Designing a minibinder for a HEPN domain-containing protein

How can a small helical protein cover exposed aromatic and oily side chains while also suiting the acidic groups and loop backbone around them? That is the problem posed by this site on a HEPN domain-containing protein from Cytophagales. All structures and binding effects here come from modelling, and none is an experimental result.

Target sequence: MENLQLNLAFEKGEELLRIAQDELCRPEEDVVPYMVYEKAKLATAEFLISFLTHYGIQVFSIDPEVLLNQCREVNNGFYELNITALINVGKDDNAWVNLASAKDFVTIAENTRAMVISQIG

Starting binder, 71 residues: MSELEKLLEKAQKQAEALFEALIIAVEAVDETGSPEYRRAARILNKAVARSLSVVAYLKEEVKKEREEESQ

Predicted complex (target, then binder):
Amino acid sequence: MENLQLNLAFEKGEELLRIAQDELCRPEEDVVPYMVYEKAKLATAEFLISFLTHYGIQVFSIDPEVLLNQCREVNNGFYELNITALINVGKDDNAWVNLASAKDFVTIAENTRAMVISQIG
Amino acid sequence: MSELEKLLEKAQKQAEALFEALIIAVEAVDETGSPEYRRAARILNKAVARSLSVVAYLKEEVKKEREEESQ
Repeated sequence: MENLQLNLAFEKGEELLRIAQDELCRPEEDVVPYMVYEKAKLATAEFLISFLTHYGIQVFSIDPEVLLNQCREVNNGFYELNITALINVGKDDNAWVNLASAKDFVTIAENTRAMVISQIG
Repeated sequence: MSELEKLLEKAQKQAEALFEALIIAVEAVDETGSPEYRRAARILNKAVARSLSVVAYLKEEVKKEREEESQ
């Protein structure tokens, strides 16, 4: 069953992901890795929110870890999604954001988008 | 609290202040697109990375100190 309803969170996630991708594509000396991370993190959250709101689940957090746990309660497929690197930025023993990890964060957002599309159909 | 632990505490506060500055610079880039704010944000991103490396080193040294004191 194709979803014909407008999903504003999914559209916002796509916009944020495009901003992160555009930042990452700047000349290397102009990239601000933290901006890439921030936009990718927000995009990831919006994609997870879009899944939850599609199923009528009320959302009170923009924290990707909380959102992912909610998605997993609804659909076991979300156990295949790994966002650990994204949620551990700046915590003890974790490297700060650099160009290499910024690319990984964009990949996480892209994988989250793909998971949501797959699990909604 | 040992001298090493005091140093760790100061390093952590410095990292926090640099991170707050980075957020301000990033918000300015978002609002203005200014190349000057972008350069500041890039510099601050590196400064945060360096400050966190110091914190990580000091955490390891504090851990070693506590392990030796328990022997």

Each step makes swaps in the binder and is compared with the best design so far. Swaps are kept only if they improve the prediction, and because they come in pairs, credit or blame is hard to assign.

1. Q: The binder's Ala49 rests against the target's Trp96, while Glu60 has no steady partner. What does A49G/E60R do? A: It is predicted to boost binding, and both swaps are kept. Gly49 only grazes the target's Trp96, and Arg60 just reaches its Asp93. Contacts this faint explain little, though a positive charge plausibly suits that acidic loop better than a negative one.

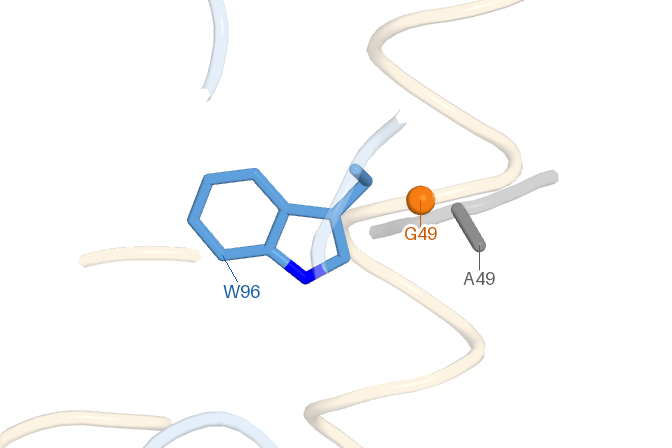
A49G beside the target's Trp96, with the old side chain gray, the new one orange and target residues blue. Throughout, dashed lines are the polar contacts of just the one model drawn; the description keeps to bonds found in a majority of the models.

2. Q: The binder's Leu22 leans on the target's Tyr34. Arg38 forms a salt bridge with the target's Glu23, hydrogen-bonds to its Asp30 backbone and lies along its like-charged Arg26. How does L22K/R38K fare? A: It is predicted to bind far worse, and the model cannot place it reliably. Putting a charge at a nonpolar contact may be costly, and lysine offers fewer hydrogen-bond donors than arginine.

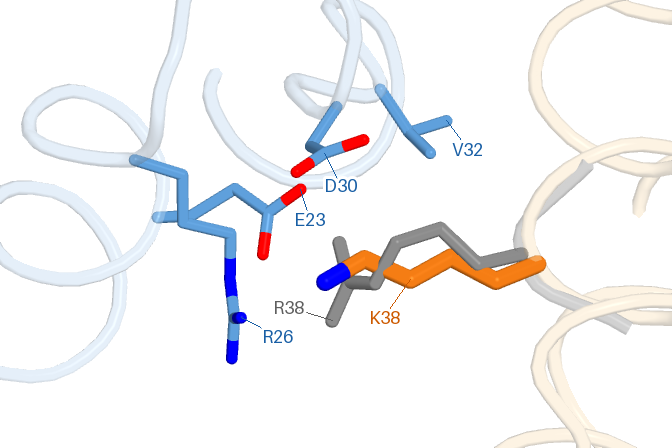
R38K, laid onto the earlier pose, with the target's Glu23, Arg26, Asp30 and Val32.

3. Q: The binder's Phe19 touches the target's Tyr34 and Trp96, and Gly49 skims Trp96. What follows from F19I/G49L? A: Affinity is expected to fall sharply. Ile19 keeps only the target's Trp96, while Leu49 meets its Trp96 and Asn98. The binder's Lys59 gains a salt bridge, but its Arg38 and Arg42 lose contacts, suggesting that the branched newcomers shift the fit.

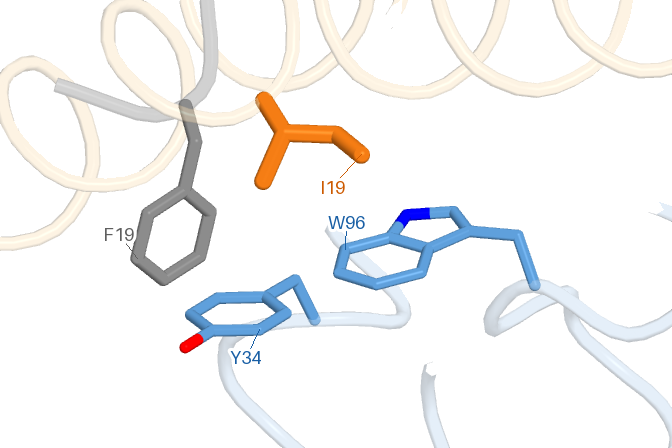
F19I with the target's Tyr34 and Trp96.

4. Q: The binder's Arg38 pairs with the target's Glu23, and Arg42 lies along the target's Glu29 to Val32, hydrogen-bonding to the Glu29 backbone. What about R38E/R42D? A: This is predicted to diminish binding greatly, with no dependable bound structure. The new acids are probably repelled by the target's Glu23, Glu29 and Asp30.

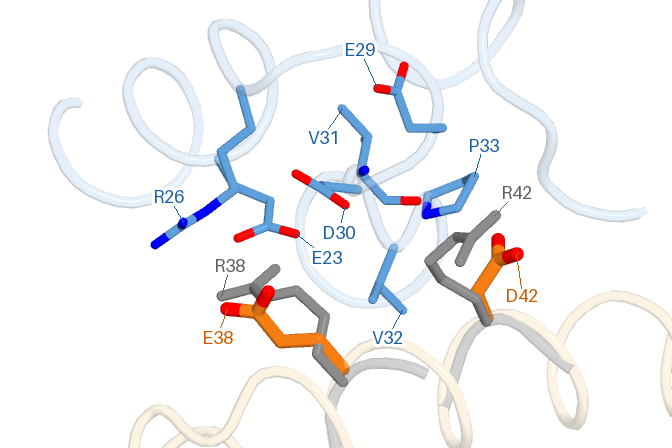
R38E/R42D, laid onto the earlier pose, near the target's Glu23, Arg26, Glu29 and Asp30.

5. Q: The binder's Asn45 touches the target's Pro33 and hydrogen-bonds to its Tyr34 and Val97 backbones, while Arg38 holds the salt bridge to Glu23. Where does R38A/N45H lead? A: The variant is predicted to bind much worse, and its placement is uncertain. Alanine cannot form that bridge, and a histidine ring may fit poorly against the target's backbone.

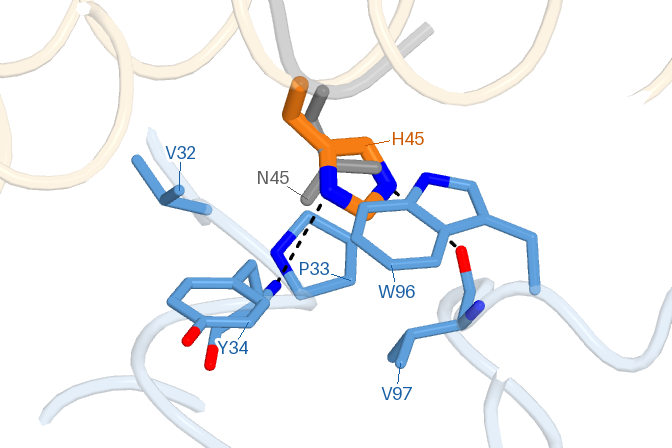
N45H among the target's Pro33, Tyr34, Trp96 and Val97.

6. Q: The binder's Phe19 spans the target's Tyr34 and Trp96, and Val48 also meets Trp96. What is the effect of F19Q/V48A? A: Predicted binding is about the same, so neither swap is kept. Gln19 lets go of the target's Tyr34, but both new residues still touch its Trp96. These positions seem to have some latitude.

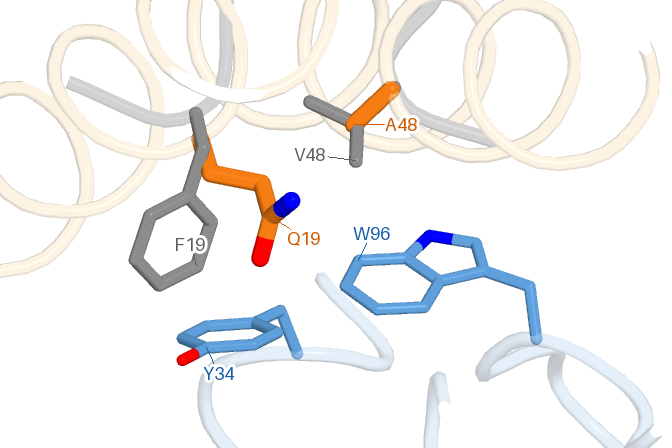
F19Q/V48A with the target's Tyr34 and Trp96.

7. Q: The binder's Phe19 sits by the target's Tyr34 and Trp96, and the binder's Asp30 pairs with the target's Lys39, close to its Glu38. How does F19H/D30E compare? A: It is expected to enhance affinity and becomes the best design so far. His19 retains both aromatic contacts and adds a hydrogen bond to the target's Tyr34, while Glu30 keeps the same charged neighbours. The added bond is a plausible cause, though the longer acid may contribute.

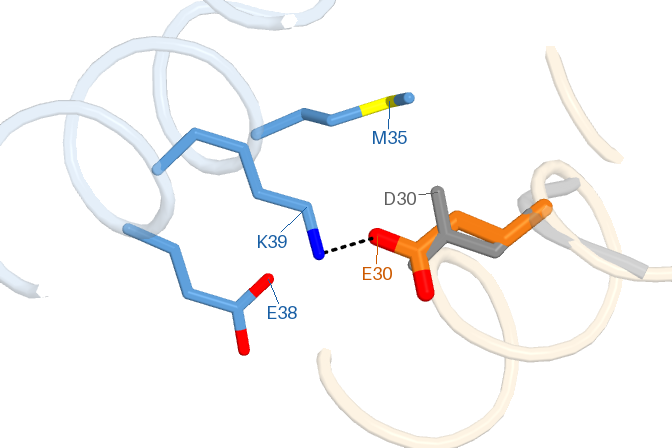
D30E with the target's Met35, Glu38 and Lys39.

8. Q: The binder's Asn45 bonds to the target's Tyr34 and Val97 backbones, and Gly49 brushes its Trp96. What does N45E/G49Q bring? A: Expected affinity is essentially unchanged, and the swaps are set aside. Glu45 keeps the bond to the target's Tyr34 but not to Val97, while Gln49 lies against the target's Trp96 and bonds to its Asp93 backbone. Gains and losses may cancel.

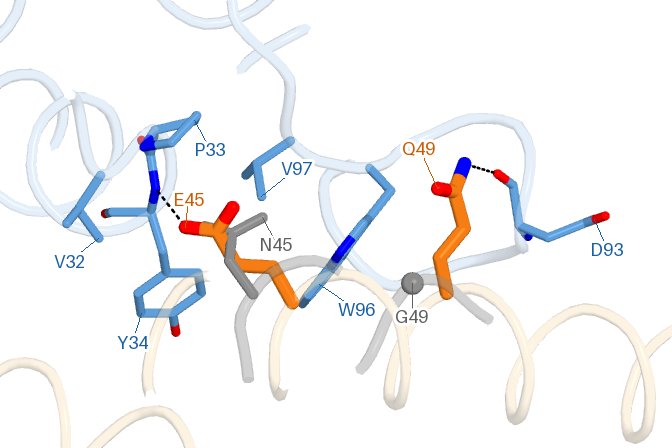
N45E/G49Q with the target's Pro33, Tyr34, Asp93, Trp96 and Val97.

9. Q: The binder's Leu22 contacts the target's Tyr34, and Arg38 engages its Glu23, Arg26 and Asp30. What happens with L22M/R38K? A: It is predicted to bind worse. Lys38 preserves the salt bridge and backbone bond, and Met22 reaches the target's Tyr34 and Trp96, but the binder's His19 loses Tyr34, which may explain the decline. Step 2 also had Lys38 and did worse still, hinting that position 22 accepts methionine more readily than lysine.

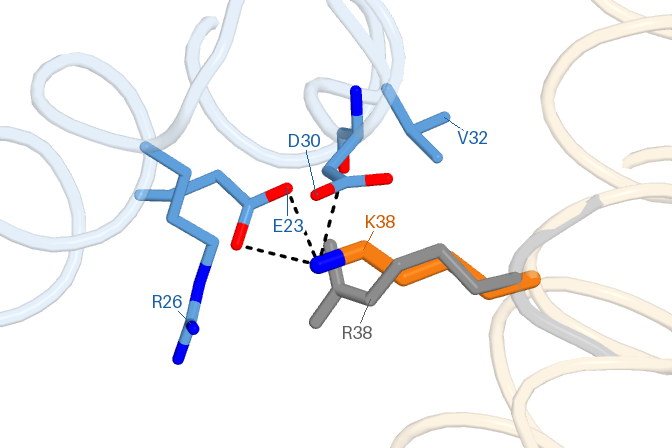
R38K with the target's Glu23, Arg26, Asp30 and Val32.

10. Q: With the binder's Leu22 against the target's Tyr34 and Arg38 paired with its Glu23, what does L22V/R38E do? A: It is expected to reduce affinity severely, and no trustworthy complex emerges. Glu38 would face the target's acids, and the shorter valine may not reach its Tyr34.

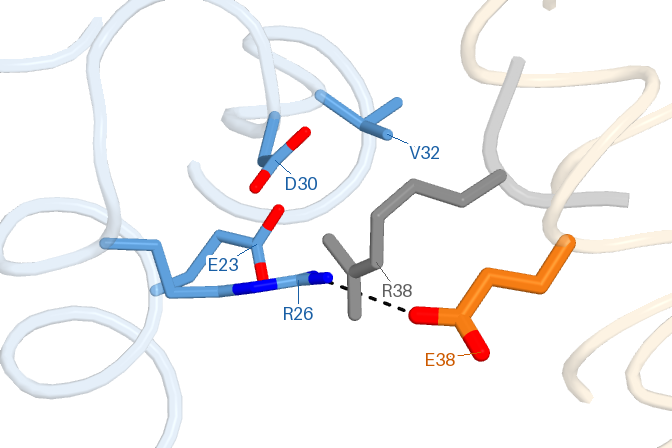
R38E with the target's Glu23, Arg26, Asp30 and Val32.

11. Q: The binder's Arg38 bonds to the target's Glu23 and Asp30, and Asn45 to its Tyr34 and Val97 backbones. How does R38K/N45F turn out? A: Binding is predicted to diminish steeply, with the binder's position unresolved. Lys38 still allowed a bound structure in step 9, so suspicion falls on Phe45, which is bulky and has no side-chain hydrogen bonds to offer.

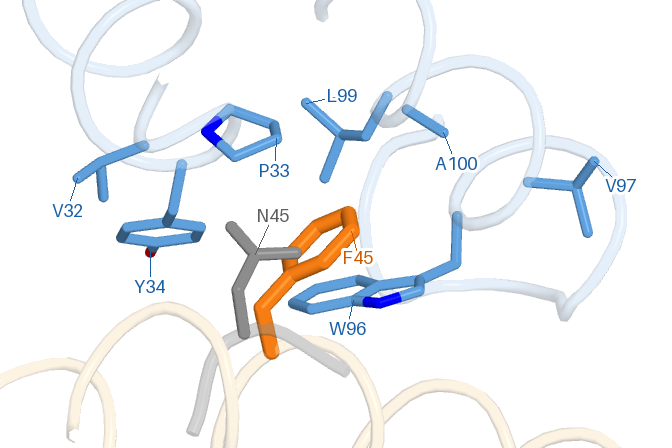
N45F among the target's Pro33, Tyr34, Trp96 and Val97.

12. Q: The binder's Ala41 meets the target's Val32, and Arg42 follows the target from Glu29 to Val32. What comes of A41F/R42A? A: It is predicted to bind far worse and cannot be positioned with confidence. Phenylalanine may crowd the target's Val32, while alanine gives up arginine's reach and charge.

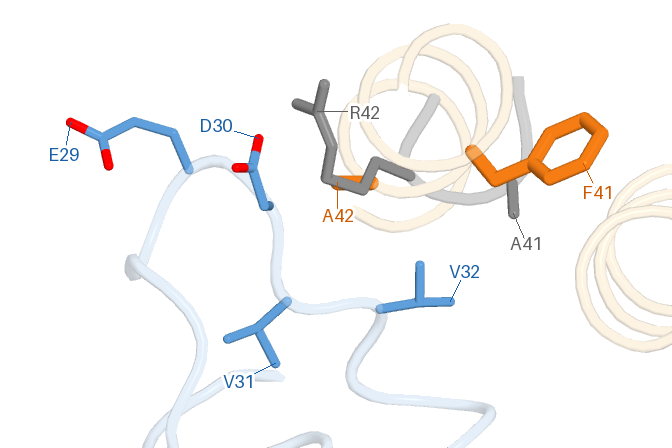
A41F/R42A with the target's Glu29, Asp30, Val31 and Val32.

13. Q: In the best design so far, Leu22 touches the target's Tyr34 and Arg60 forms a salt bridge with its Asp93. What about L22Y/R60N? A: A large loss of affinity is expected, and the model finds no convincing arrangement. Tyrosine may be too large here, and neutral asparagine cannot supply the salt bridge.

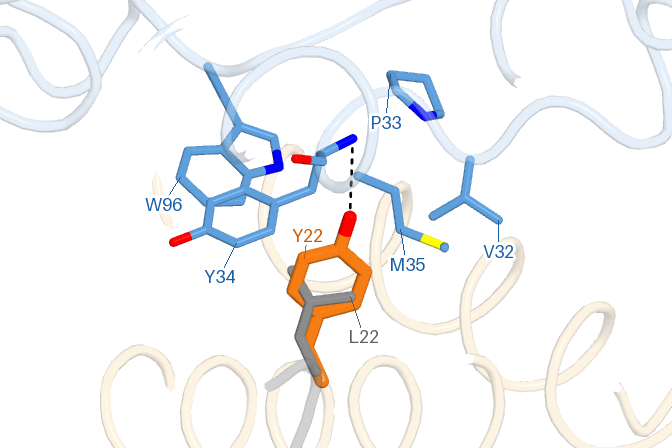
L22Y near the target's Val32, Tyr34, Met35 and Trp96.

14. Q: The binder's Leu22 covers the target's Tyr34, and Arg38 reaches its Glu23 and Asp30. How does L22A/R38Y perform? A: It is predicted to diminish binding heavily, leaving the complex ill defined. Alanine probably leaves a gap, and tyrosine brings no positive charge to the acidic patch.

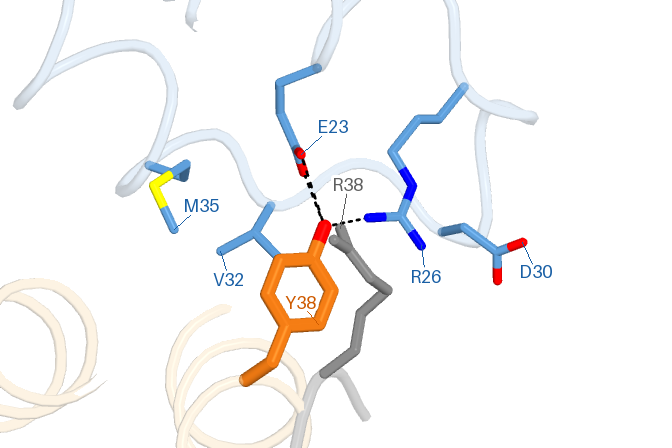
R38Y near the target's Glu23, Arg26, Asp30 and Val32.

15. Q: The binder's Asn45 links the target's Tyr34 and Val97 backbones, while Tyr57 makes no lasting contact. What does N45D/Y57F change? A: The design is predicted to bind worse. Asp45 bonds to the target's Tyr34 backbone and Trp96 but loses Val97 and Pro33, and Phe57 stays clear of the target. Aspartate lacks asparagine's donor group and, being shorter than the glutamate of step 8, may compensate less well.

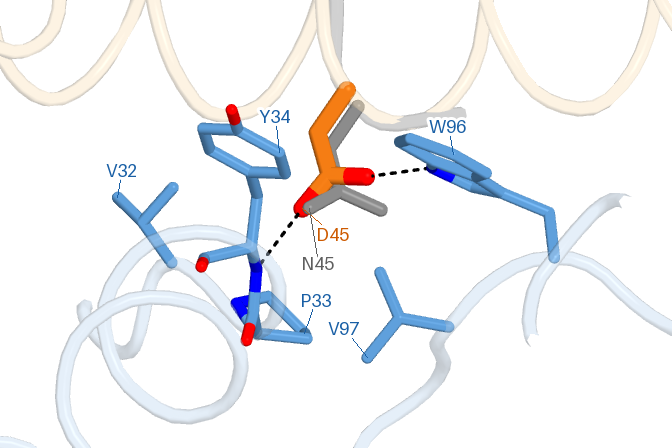
N45D among the target's Pro33, Tyr34, Trp96 and Val97.

16. Q: The binder's Val26 rests on the target's Met35, and Val48 on its Trp96. What results from V26M/V48A? A: Affinity is expected to drop greatly. Met26 touches the target's Met35 and Tyr34, and Ala48 keeps Trp96, so the contacts do not explain the loss. Ala48 was tolerated in step 6, which points tentatively to Met26.

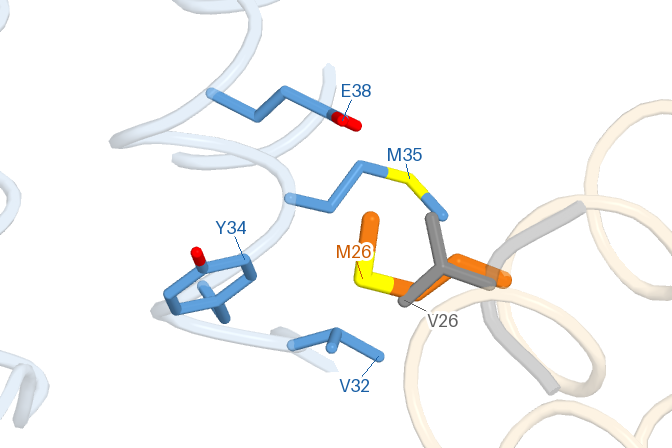
V26M with the target's Val32, Tyr34, Met35 and Glu38.

17. Q: The binder's Leu22 lies against the target's Tyr34, and Asn45 bonds to its Tyr34 and Val97 backbones. How does L22F/N45D do? A: It is predicted to bind much worse. Phe22 spreads across the target's Val32, Tyr34 and Trp96, Asp45 again loses Val97, and the binder's His19 parts from Tyr34. The drop exceeds that of step 15, suggesting that bulk at position 22 disturbs its neighbour, as in step 9.

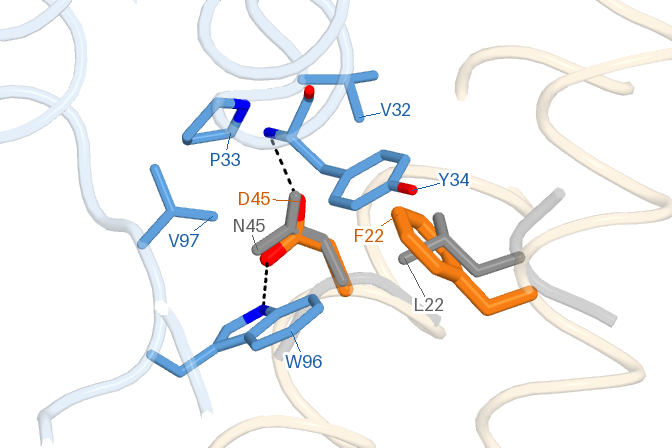
L22F/N45D with the target's Val32, Pro33, Tyr34, Trp96 and Val97.

18. Q: The binder's Asn45 hydrogen-bonds to the target's backbone, and Leu52 leans on its Trp96. What does N45L/L52S yield? A: Predicted binding diminishes sharply. Leu45 nestles among the target's Pro33, Tyr34, Trp96 and Val97 without hydrogen bonds, and Ser52 has no stable contact. Unpartnered backbone groups and a less covered tryptophan may both be costly.

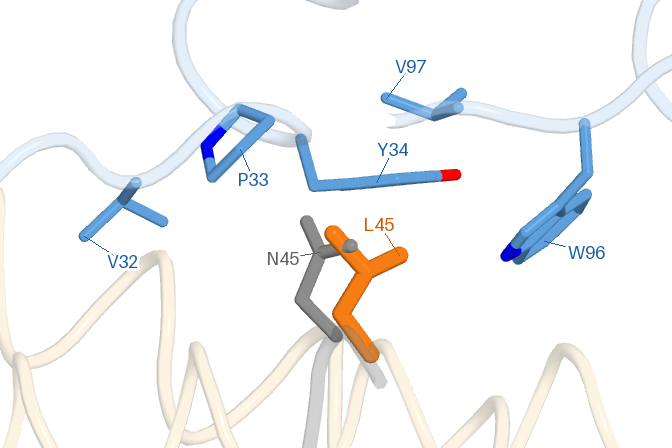
N45L among the target's Pro33, Tyr34, Trp96 and Val97.

19. Q: The binder's Ala41 abuts the target's Val32, and Ala56 lightly touches its Asp92 and Asp93. What is the effect of A41K/A56I? A: It is expected to reduce affinity greatly, with no reliable bound structure. Lysine may not fit beside the target's Val32, and isoleucine may crowd the acidic loop.

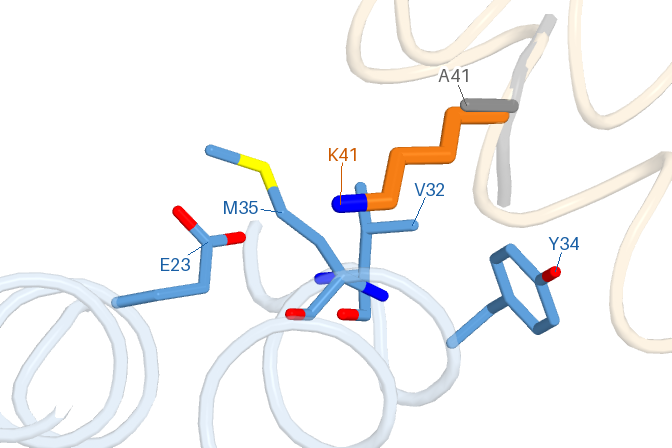
A41K, laid onto the earlier pose, with the target's Glu23, Val32, Tyr34 and Met35.

The best design overall comes from step 7 and carries F19H/D30E/A49G/E60R. It is predicted to bind far better than the start, with a confidently modelled interface.

Final binder: MSELEKLLEKAQKQAEALHEALIIAVEAVEETGSPEYRRAARILNKAVGRSLSVVAYLKREVKKEREEESQ

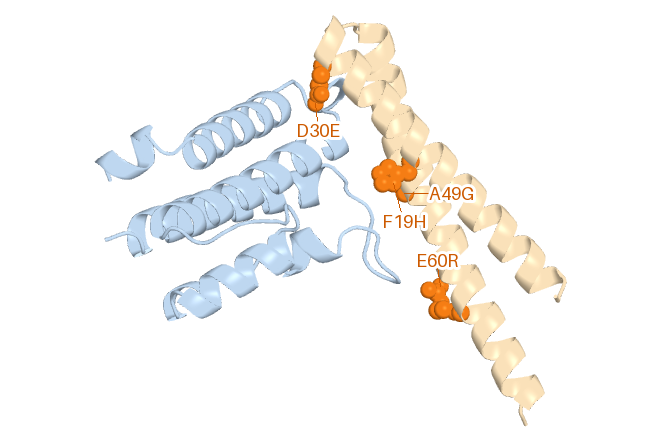
The final complex, with the target pale blue, the binder pale orange and side chains that differ from the start as orange spheres.

What does this target want? The predictions favor moderately sized nonpolar side chains over its Tyr34, Met35 and Trp96, supplied by the binder's Leu22, Ile23, Val26, Val48 and Leu52. The binder's His19 adds a ring that also hydrogen-bonds to the target's Tyr34. Binder position 45 suits a polar side chain that bonds to the target's backbone, with asparagine favored and glutamate tolerated alongside Gln49. Position 41 appears to need a small residue.

Around this core, the predictions favor arginines at binder positions 38, 42 and 60, facing the target's Glu23, its Glu29 to Val32 stretch and its Asp93, and an acid at binder position 30 for the target's Lys39. They argue against acids at binder positions 38 and 42, extra bulk at 22, 26 and 41, shrinking 22 or 52, and rings or oily side chains at 45, though each of these lessons rests on paired swaps.